# Reshaping a minibinder for a Legionella HIT family hydrolase

The starting design is a helical minibinder of 63 residues that sits across a patch of loops and helices on its target, a diadenosine tetraphosphate (Ap4A) hydrolase-like HIT family hydrolase from Legionella. Every structure and binding effect here is computed rather than measured.

Target sequence: MFCIDERIQSSCFTLGDWPLSRVLLKNEVQFPWLILVPRKDNIQEIHQLDKDERIQLMEEINQLSRLMTDYFKPDKLNVGALGNIVSQLHVHVVARSTTDCLWPQGIWQPALKTIPYDEEQLSVFIPKLSGLISNAGAVWR

Starting binder: SRAEEFARMAANLRAYILNGKDEEAEELRREMRRKFGGTEAYRLVLPNLRFLFVVLRDERENQ

Folding the sequences together gives this model.
Amino acid sequence: MFCIDERIQSSCFTLGDWPLSRVLLKNEVQFPWLILVPRKDNIQEIHQLDKDERIQLMEEINQLSRLMTDYFKPDKLNVGALGNIVSQLHVHVVARSTTDCLWPQGIWQPALKTIPYDEEQLSVFIPKLSGLISNAGAVWR
Amino acid sequence: SRAEEFARMAANLRAYILNGKDEEAEELRREMRRKFGGTEAYRLVLPNLRFLFVVLRDERENQ
């Protein structure tokens, strides 16, 4: 049975499911940060997905990138999958701005302290993003 | 003081955001990064103002 690693589950909010991936928002207000977790058992690396799954993952990364570009209007997106701490395959898509606190450094920095969203922000942001995710998923329905 | 300057700039940025002065908000945000980037105050305050900016801009574009 597919299960998201507890460390992802505890640090993120579920926004919805696309054909392959669960889409989550990382609880970090400093950067708009979404995560795709392919809903497949025992997958740690992209090459362990079959061909149709890898194609679908890339299409979901593309769709998420369009959505985040349209809504957040970032200067750049950072897209990556590391897995050195949580080995379950998960792909990060992070909206970056020249005014964010790390620009032009990469997003994974040892000294960065997480700042969570507050409750008022979540009450607005989660419904909005969940709606955007659902609408963007219409291309596969 | 430096803290008072930051607080004034943050209040002005909020006012620009609330009044839909997007270009003025963007310019002030860049100046605040230049003067206070790297400070804890900037790191704690600016993401919340960015959140407000994104939400209000989206509401205007969807009316």
């Amino acid at each position: 049975m597919f299960c998201i690693d507890e460390r992802i589950q505890s640090s993120c909010f579920t926004l919805g499911d696309w054909p392959l991936s669960r889409v989550l928002l990382k609880n970090e207000v400093q950067f708009p940060w979404l995560i795709l977790v392919p809903r497949k058992d025992n997958i740690q690396e992209i090459h362990q997905l079959d061909k149709d799954e890898r194609i679908q993952l890339m299409e979901e990364i593309n769709q998420l990138s369009r959505l985040m570009t349209d809504y957040f209007k970032p200067d750049k997106l950072n897209v990556g999958a590391l897995g050195n701490i949580v080995s379950q395959l998960h792909v990060h898509v992070v909206a970056r701005s020249t005014t964010d606190c790390l620009w032009p450094q990469g997003i994974w920095q040892p000294a960065l302290k997480t700042i969570p969203y507050d409750e008022e922000q979540l009450s607005v942001f989660i419904p909005k993003l969940s709606g955007l995710i659902s609408n963007a998923g219409a291309v596969w329905r | 003081s430096r803290a008072e300057e930051f607080a004034r700039m943050a209040a002005n940025l909020r006012a620009y955001i609330l009044n839909g002065k997007d270009e003025e908000a963007e310019e002030l945000r860049r100046e605040m990064r230049r003067k206070f980037g790297g400070t804890e105050a900037y790191r704690l305050v600016l993401p919340n103002l960015r959140f407000l900016f994104v939400v209000l801009r989206d509401e205007r574009e969807n009316q």

The binder's second helix faces a target loop, where binder R29 hydrogen-bonds to T99 and binder R33 to the backbone of T98, D100 and W103. From the third helix, binder Y42 bonds to the backbone of target T99, while R43 and L44 lean on target I115.

Further along that helix, P47 rests against target V29 and Q30, N48 hydrogen-bonds to target Q121, F51 meets target Q121, V124 and F125, and V54 meets target Y71 and F72. Near its end, R57 lies beside target K73, and D58 and E61 form salt bridges with target K128 and K73, respectively.

Each step changes the best binder so far, called the reference, and is ranked against it.

## Step 1: P47I

The change modeled here is P47I, and it appears to impair binding severely. In the reference, this third-helix proline fits against the target's loop residues V29 and Q30. Isoleucine is also nonpolar, but it is branched and lacks the ring that constrains proline's backbone. The variant cannot be placed reliably on the target, so a mismatch in shape is only an inference.

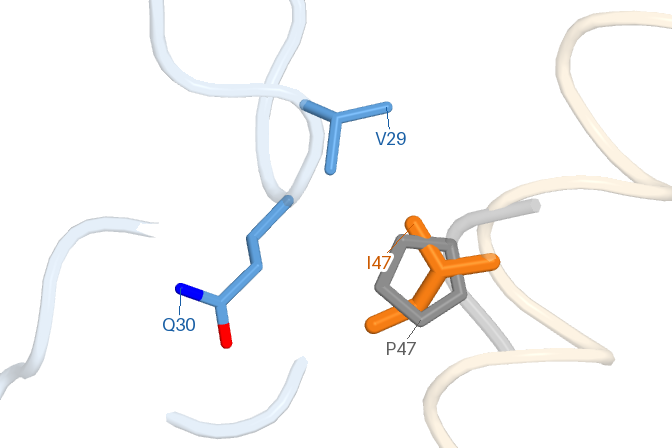
P47I beside target V29 and Q30, with the old side chain in gray, the new one in orange and target residues in blue. The close-ups each come from a single predicted structure, whose polar contacts are dashed; a bond that most other predictions lack is treated as absent in the text.

## Step 2: Y42F + P47E

In our computational screen, Y42F + P47E is predicted to weaken binding greatly. Phenylalanine lacks the hydroxyl that lets Y42 bond to the backbone of target T99, and glutamate puts a charge where proline meets target V29 and Q30. No dependable arrangement of the complex emerges, and either change could be responsible.

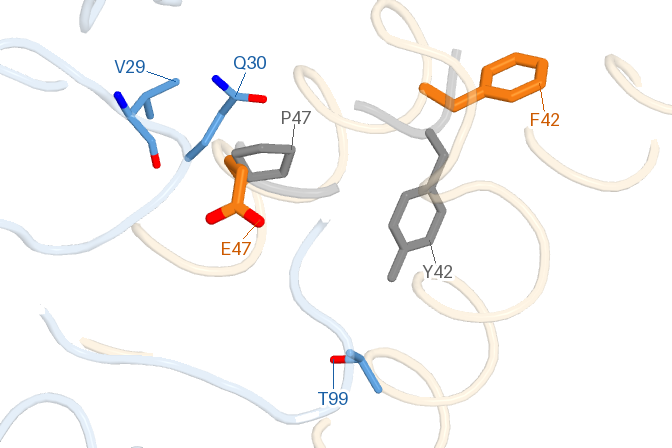
Y42F + P47E with target V29, Q30 and T99.

## Step 3: N48K

On this prediction, N48K would make binding stronger. The third-helix asparagine hydrogen-bonds to target Q121, whereas lysine only grazes it, so the contacts don't explain the gain. A positive charge may suit a neighborhood that includes target D118, though no salt bridge appears here. The variant with K48 becomes the reference.

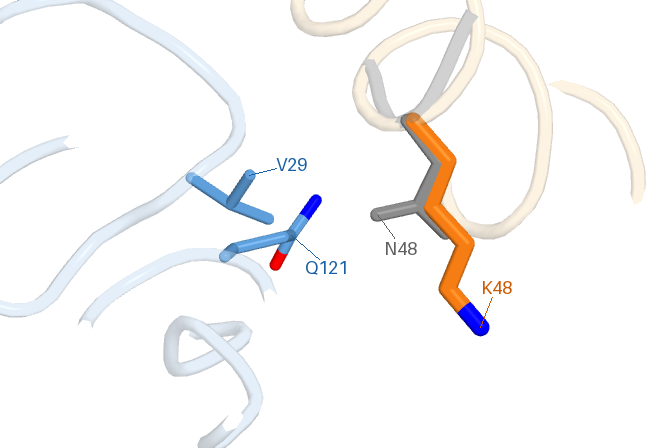
N48K with target V29 and Q121.

## Step 4: P47M

I'd call P47M a heavy loser for predicted binding. Methionine is flexible and might seem able to mold itself to target V29 and Q30, yet the model finds no convincing fit. Together with the isoleucine result, this suggests that a greasy side chain alone cannot replace proline.

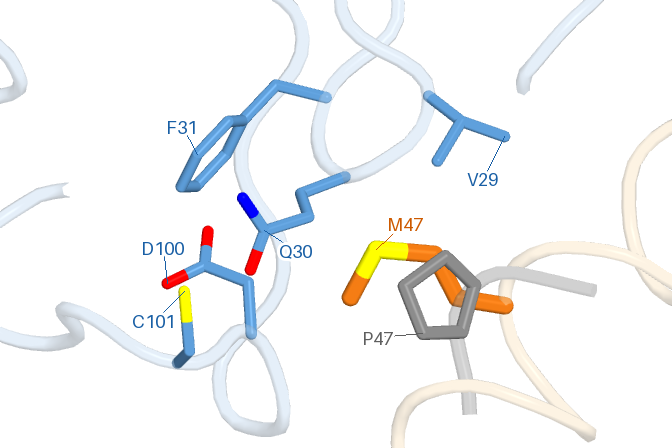
P47M among target V29, Q30, F31, D100 and C101.

## Step 5: R33S

Against the target, R33S is expected to make a much worse binder. Arginine reaches from the second helix to hydrogen-bond with the backbone of target T98, D100 and W103. Serine still touches target T99 but makes none of those bonds, probably because it is too short. Farther away, binder V55 also loses contact with target V124.

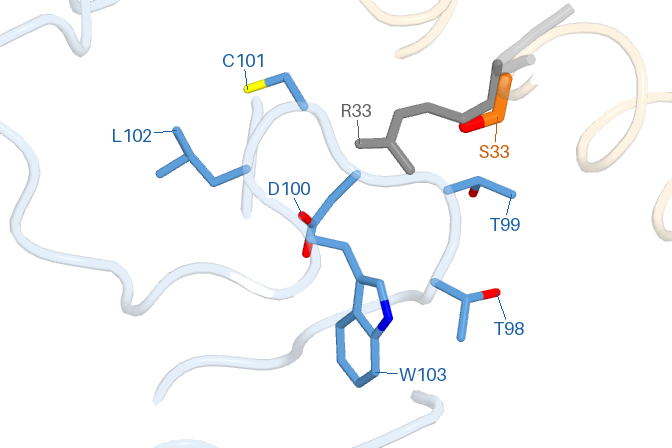
R33S beside the target stretch from T98 to W103.

## Step 6: R33I + D58M

Here the model tests R33I + D58M, and the pair appears to impair binding badly. Isoleucine's side chain cannot donate the hydrogen bonds R33 makes to the target loop. On the third helix, methionine replaces an aspartate that contacts target Y71 and pairs with target K128. The new complex is too uncertain to read, though step 5 suggests that losing R33 could be enough.

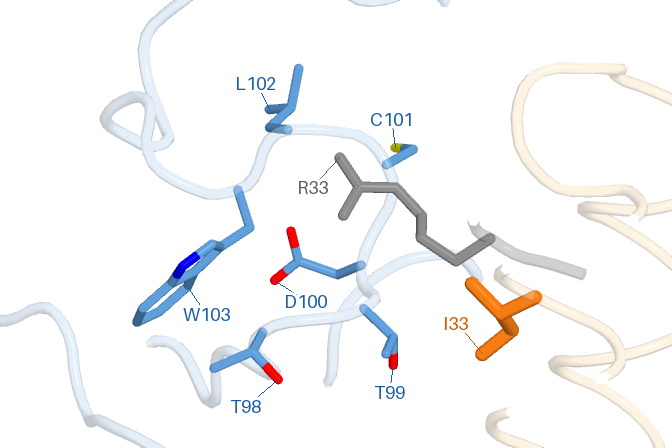
R33I beside target residues T98 through W103.

## Step 7: G37Y

Our screen predicts that G37Y weakens binding. This glycine sits in a binder loop and just brushes target C101. Tyrosine presses against C101 and bonds to its backbone, but binder R33 loses its bond to the backbone of target D100. The added bulk may disturb a more valuable interaction, or the loop may need glycine's flexibility.

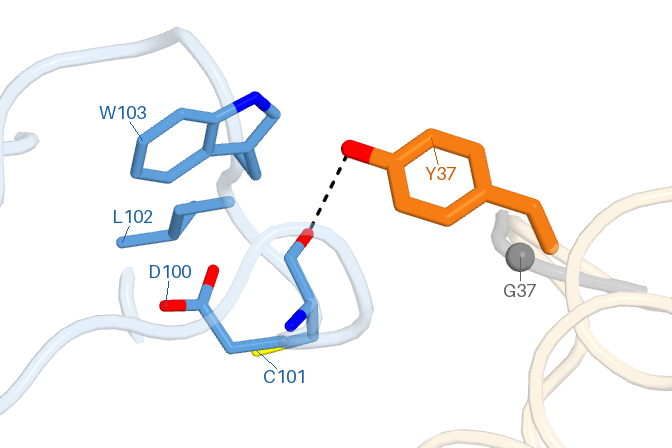
G37Y with target D100, C101, L102 and W103.

## Step 8: P47S

By this prediction, P47S would make binding far weaker. Serine is small, yet the binder again has no reliable placement, so excess bulk cannot explain every loss at this position. More likely, proline's ring supplies a particular fit to target V29 and Q30, a particular helix shape, or both.

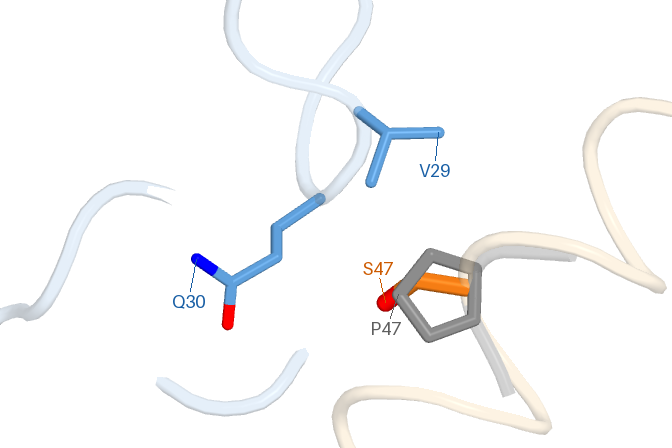
P47S with target V29 and Q30.

## Step 9: K48L

I'd call K48L a loser by a wide margin in modeled binding. Lysine makes only glancing contact with target Q121, but with leucine the binder no longer docks convincingly. That slim contact doesn't explain so large a loss. Since asparagine and lysine both fare better, the position may prefer a polar side chain.

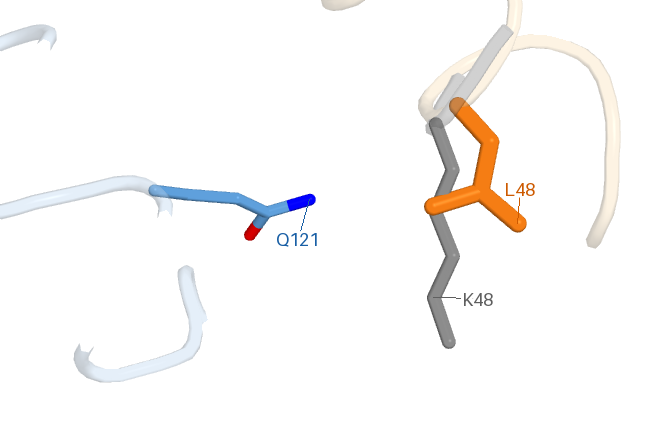
K48L next to target Q121.

## Step 10: R29N + D58N

R29N + D58N makes for a better binder in the prediction. On the second helix, N29 lies against target T99, as arginine does in the reference. On the third, N58 stays against target Y71 and trades the salt bridge with target K128 for a hydrogen bond.

Elsewhere, binder V55 loses contact with target V124, and binder R57 loses its bond to the backbone of target Y71. The contacts offer no clear reason for the gain, and neither change can take sole credit. Both join K48 in the reference.

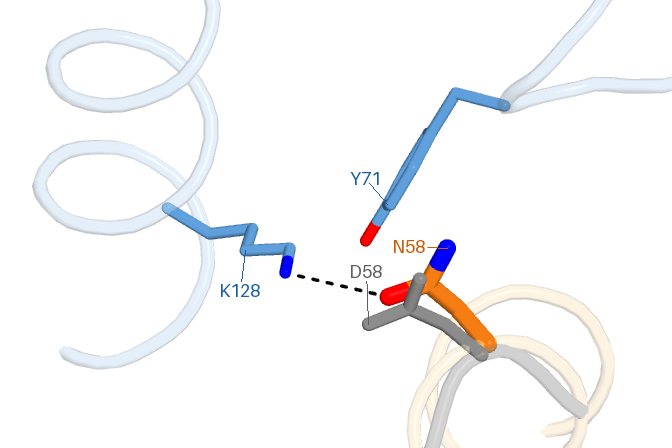
D58N with target Y71 and K128.

## Step 11: N29M

What is modeled in this case is N29M, and it appears to enhance binding. Methionine has less contact with target T99 than asparagine does. However, binder R33, one helical turn away, gains a bond to the backbone of target T98 and close contact with target W103. The benefit may therefore be indirect, with methionine helping its neighbor settle against the loop. M29 is carried forward.

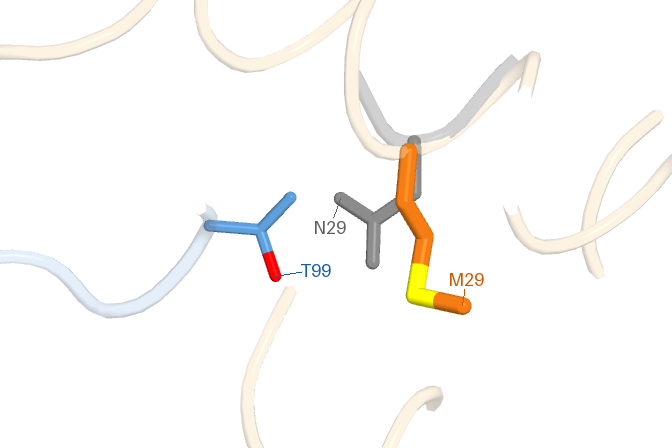
N29M next to target T99.

## Step 12: R50L + V54L

In the screen, R50L + V54L is predicted to weaken binding sharply. The reference's R50 hydrogen-bonds from the third helix to target S97 and T99, which a leucine side chain cannot do. At position 54, leucine adds bulk where valine already fits against target Y71 and F72. With no trustworthy structure for the pair, lost bonds and crowding both remain possible.

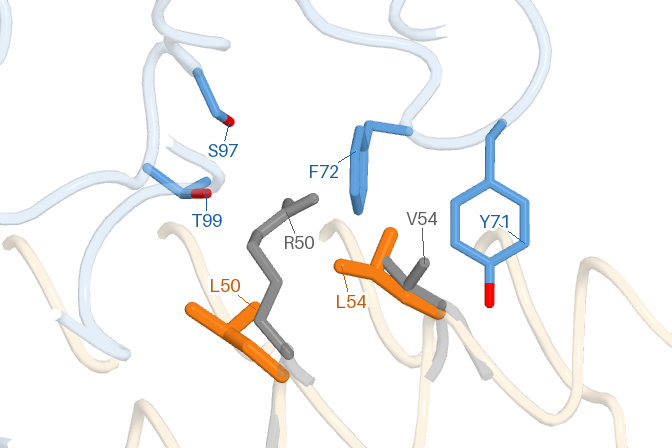
R50L + V54L with target Y71, F72, S97 and T99.

## Step 13: L44I + V54K

As computed, L44I + V54K would make binding much weaker. L44 only skims target I115, and isoleucine is chemically similar. Lysine at 54 is the more drastic change, bringing a long, charged side chain to the aromatic rings of target Y71 and F72. That makes it the likelier cause, but it is not tested alone and the binder's placement is unresolved.

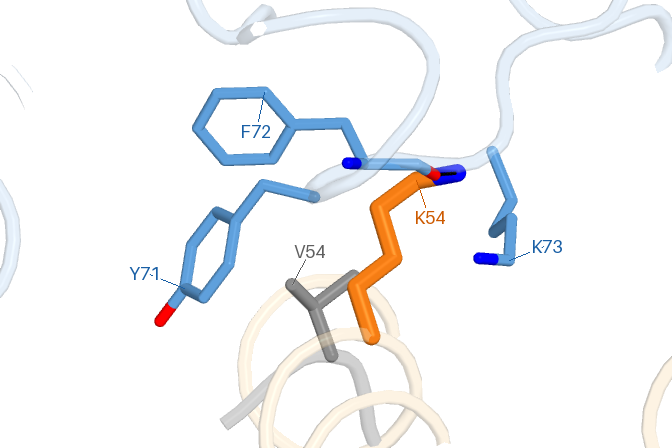
V54K with target Y71, F72 and K73.

## Step 14: L44Y + N58Y

I'd call L44Y + N58Y roughly neutral for predicted binding. Y44 makes fuller contact with target I115 than leucine does, and Y58 rests against target Y71 and K128 without asparagine's hydrogen bond. Binder R43 gains a bond to target Q30, while binder R50 loses one to target S97. Gains and losses may cancel, and the reference keeps L44 and N58.

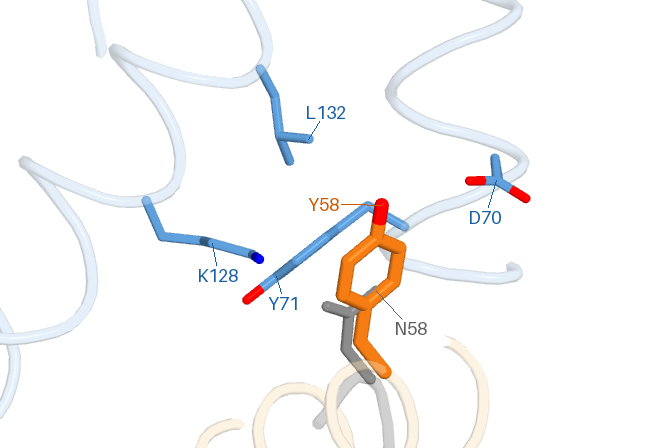
N58Y among target D70, Y71, K128 and L132.

## Step 15: R30Y + R57L

Against this target, R30Y + R57L is predicted to make a far worse binder. Position 30, on the second helix, hardly reaches target T99 with either side chain. Leucine at 57 keeps contact with target K73 and removes a positive charge from beside it, but gives up arginine's bond to the backbone of target F72.

Binder R50 and N58 also lose their bonds to target S97 and K128, respectively. In return, binder K48 forms a salt bridge with target D118, and N58 bonds to the backbone of target Y71. The lost bonds may matter more, though the two changes cannot be separated.

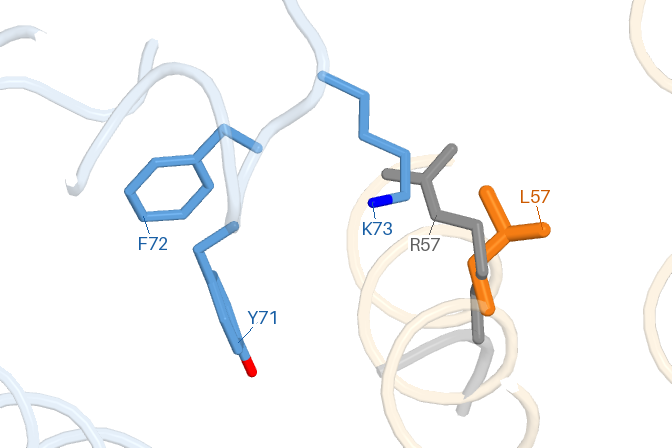
R57L with target Y71, F72 and K73.

## Step 16: N58E + N62Q

The pair modeled here is N58E + N62Q, and it appears to impair binding. Glutamate stays against target Y71 but swaps the hydrogen bond to target K128 for a salt bridge with target K73. At the helix's end, Q62 brushes target K128, whereas N62 has no lasting contact. Since target K73 already pairs with binder E61 in the reference, another acid may add too little to repay the lost bond.

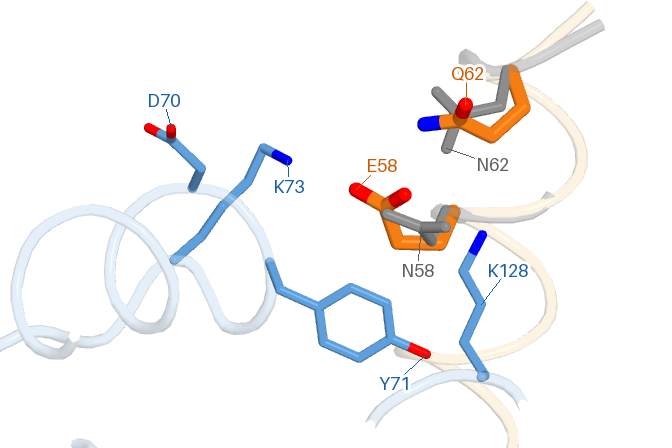
N58E + N62Q with target D70, Y71, K73 and K128.

## Step 17: R43Q

In our screen, R43Q is predicted to weaken binding. Early in the third helix, arginine lies along target C101 and I115 and bonds to the backbone of target K113. Glutamine exchanges all of that for a hydrogen bond to target Q30. The site seems to reward arginine's long stem as well as its polar tip.

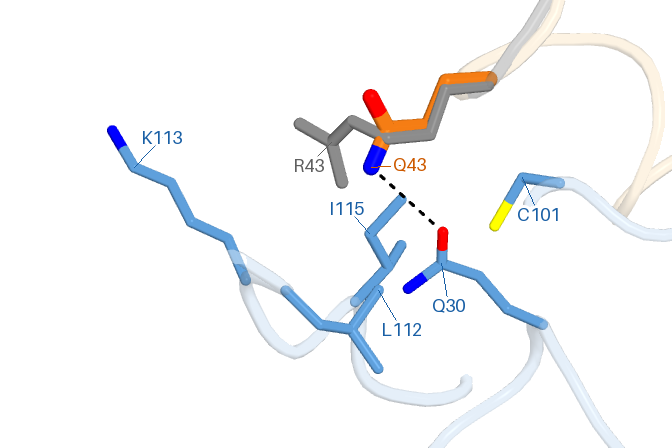
R43Q among target Q30, C101, L112, K113 and I115.

## The resulting design

The best design of the series is the reference from step 11. It carries R29M + N48K + D58N relative to the start and is predicted to bind far better, with a confidently modeled interface.

Final binder: SRAEEFARMAANLRAYILNGKDEEAEELMREMRRKFGGTEAYRLVLPKLRFLFVVLRNERENQ

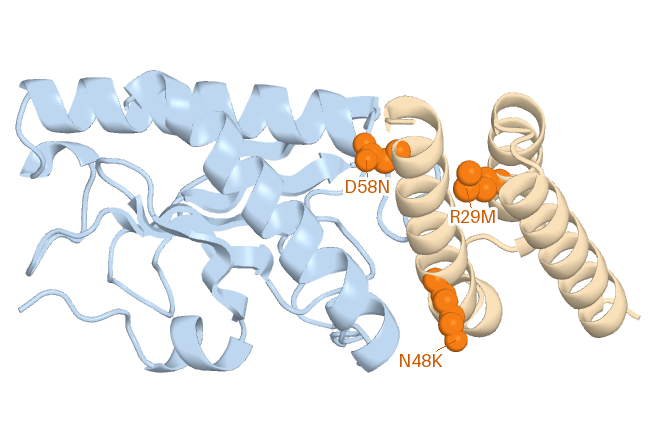
The whole final complex, with the target in pale blue, the binder in pale orange and the side chains that differ from the start as orange spheres.

## What this target wants from a binder

The predictions favor long hydrogen-bond donors facing the target's loops. Binder R33 reaches the backbone of target T98, D100 and W103, and binder R43 reaches that of target K113. Shortening either one alone is costly. Binder Y42, R50 and R57 make similar bonds, although they are changed only in pairs.

They also favor compact nonpolar side chains at the close fits: proline at binder position 47 against target V29 and Q30 and, less certainly, valine at 54 against target Y71 and F72. Binder F51, against target Y117, Q121 and F125, and binder E61, paired with target K73, complete the interface but are never varied.

Around this core, the models prefer methionine at binder position 29, lysine at 48 and, on paired evidence, asparagine at 58. They argue against replacing P47, trimming the loop-binding arginines, or putting leucine at 48 or tyrosine at 37. A new contact does not guarantee better predicted binding, so check what each change does to the bonds around it.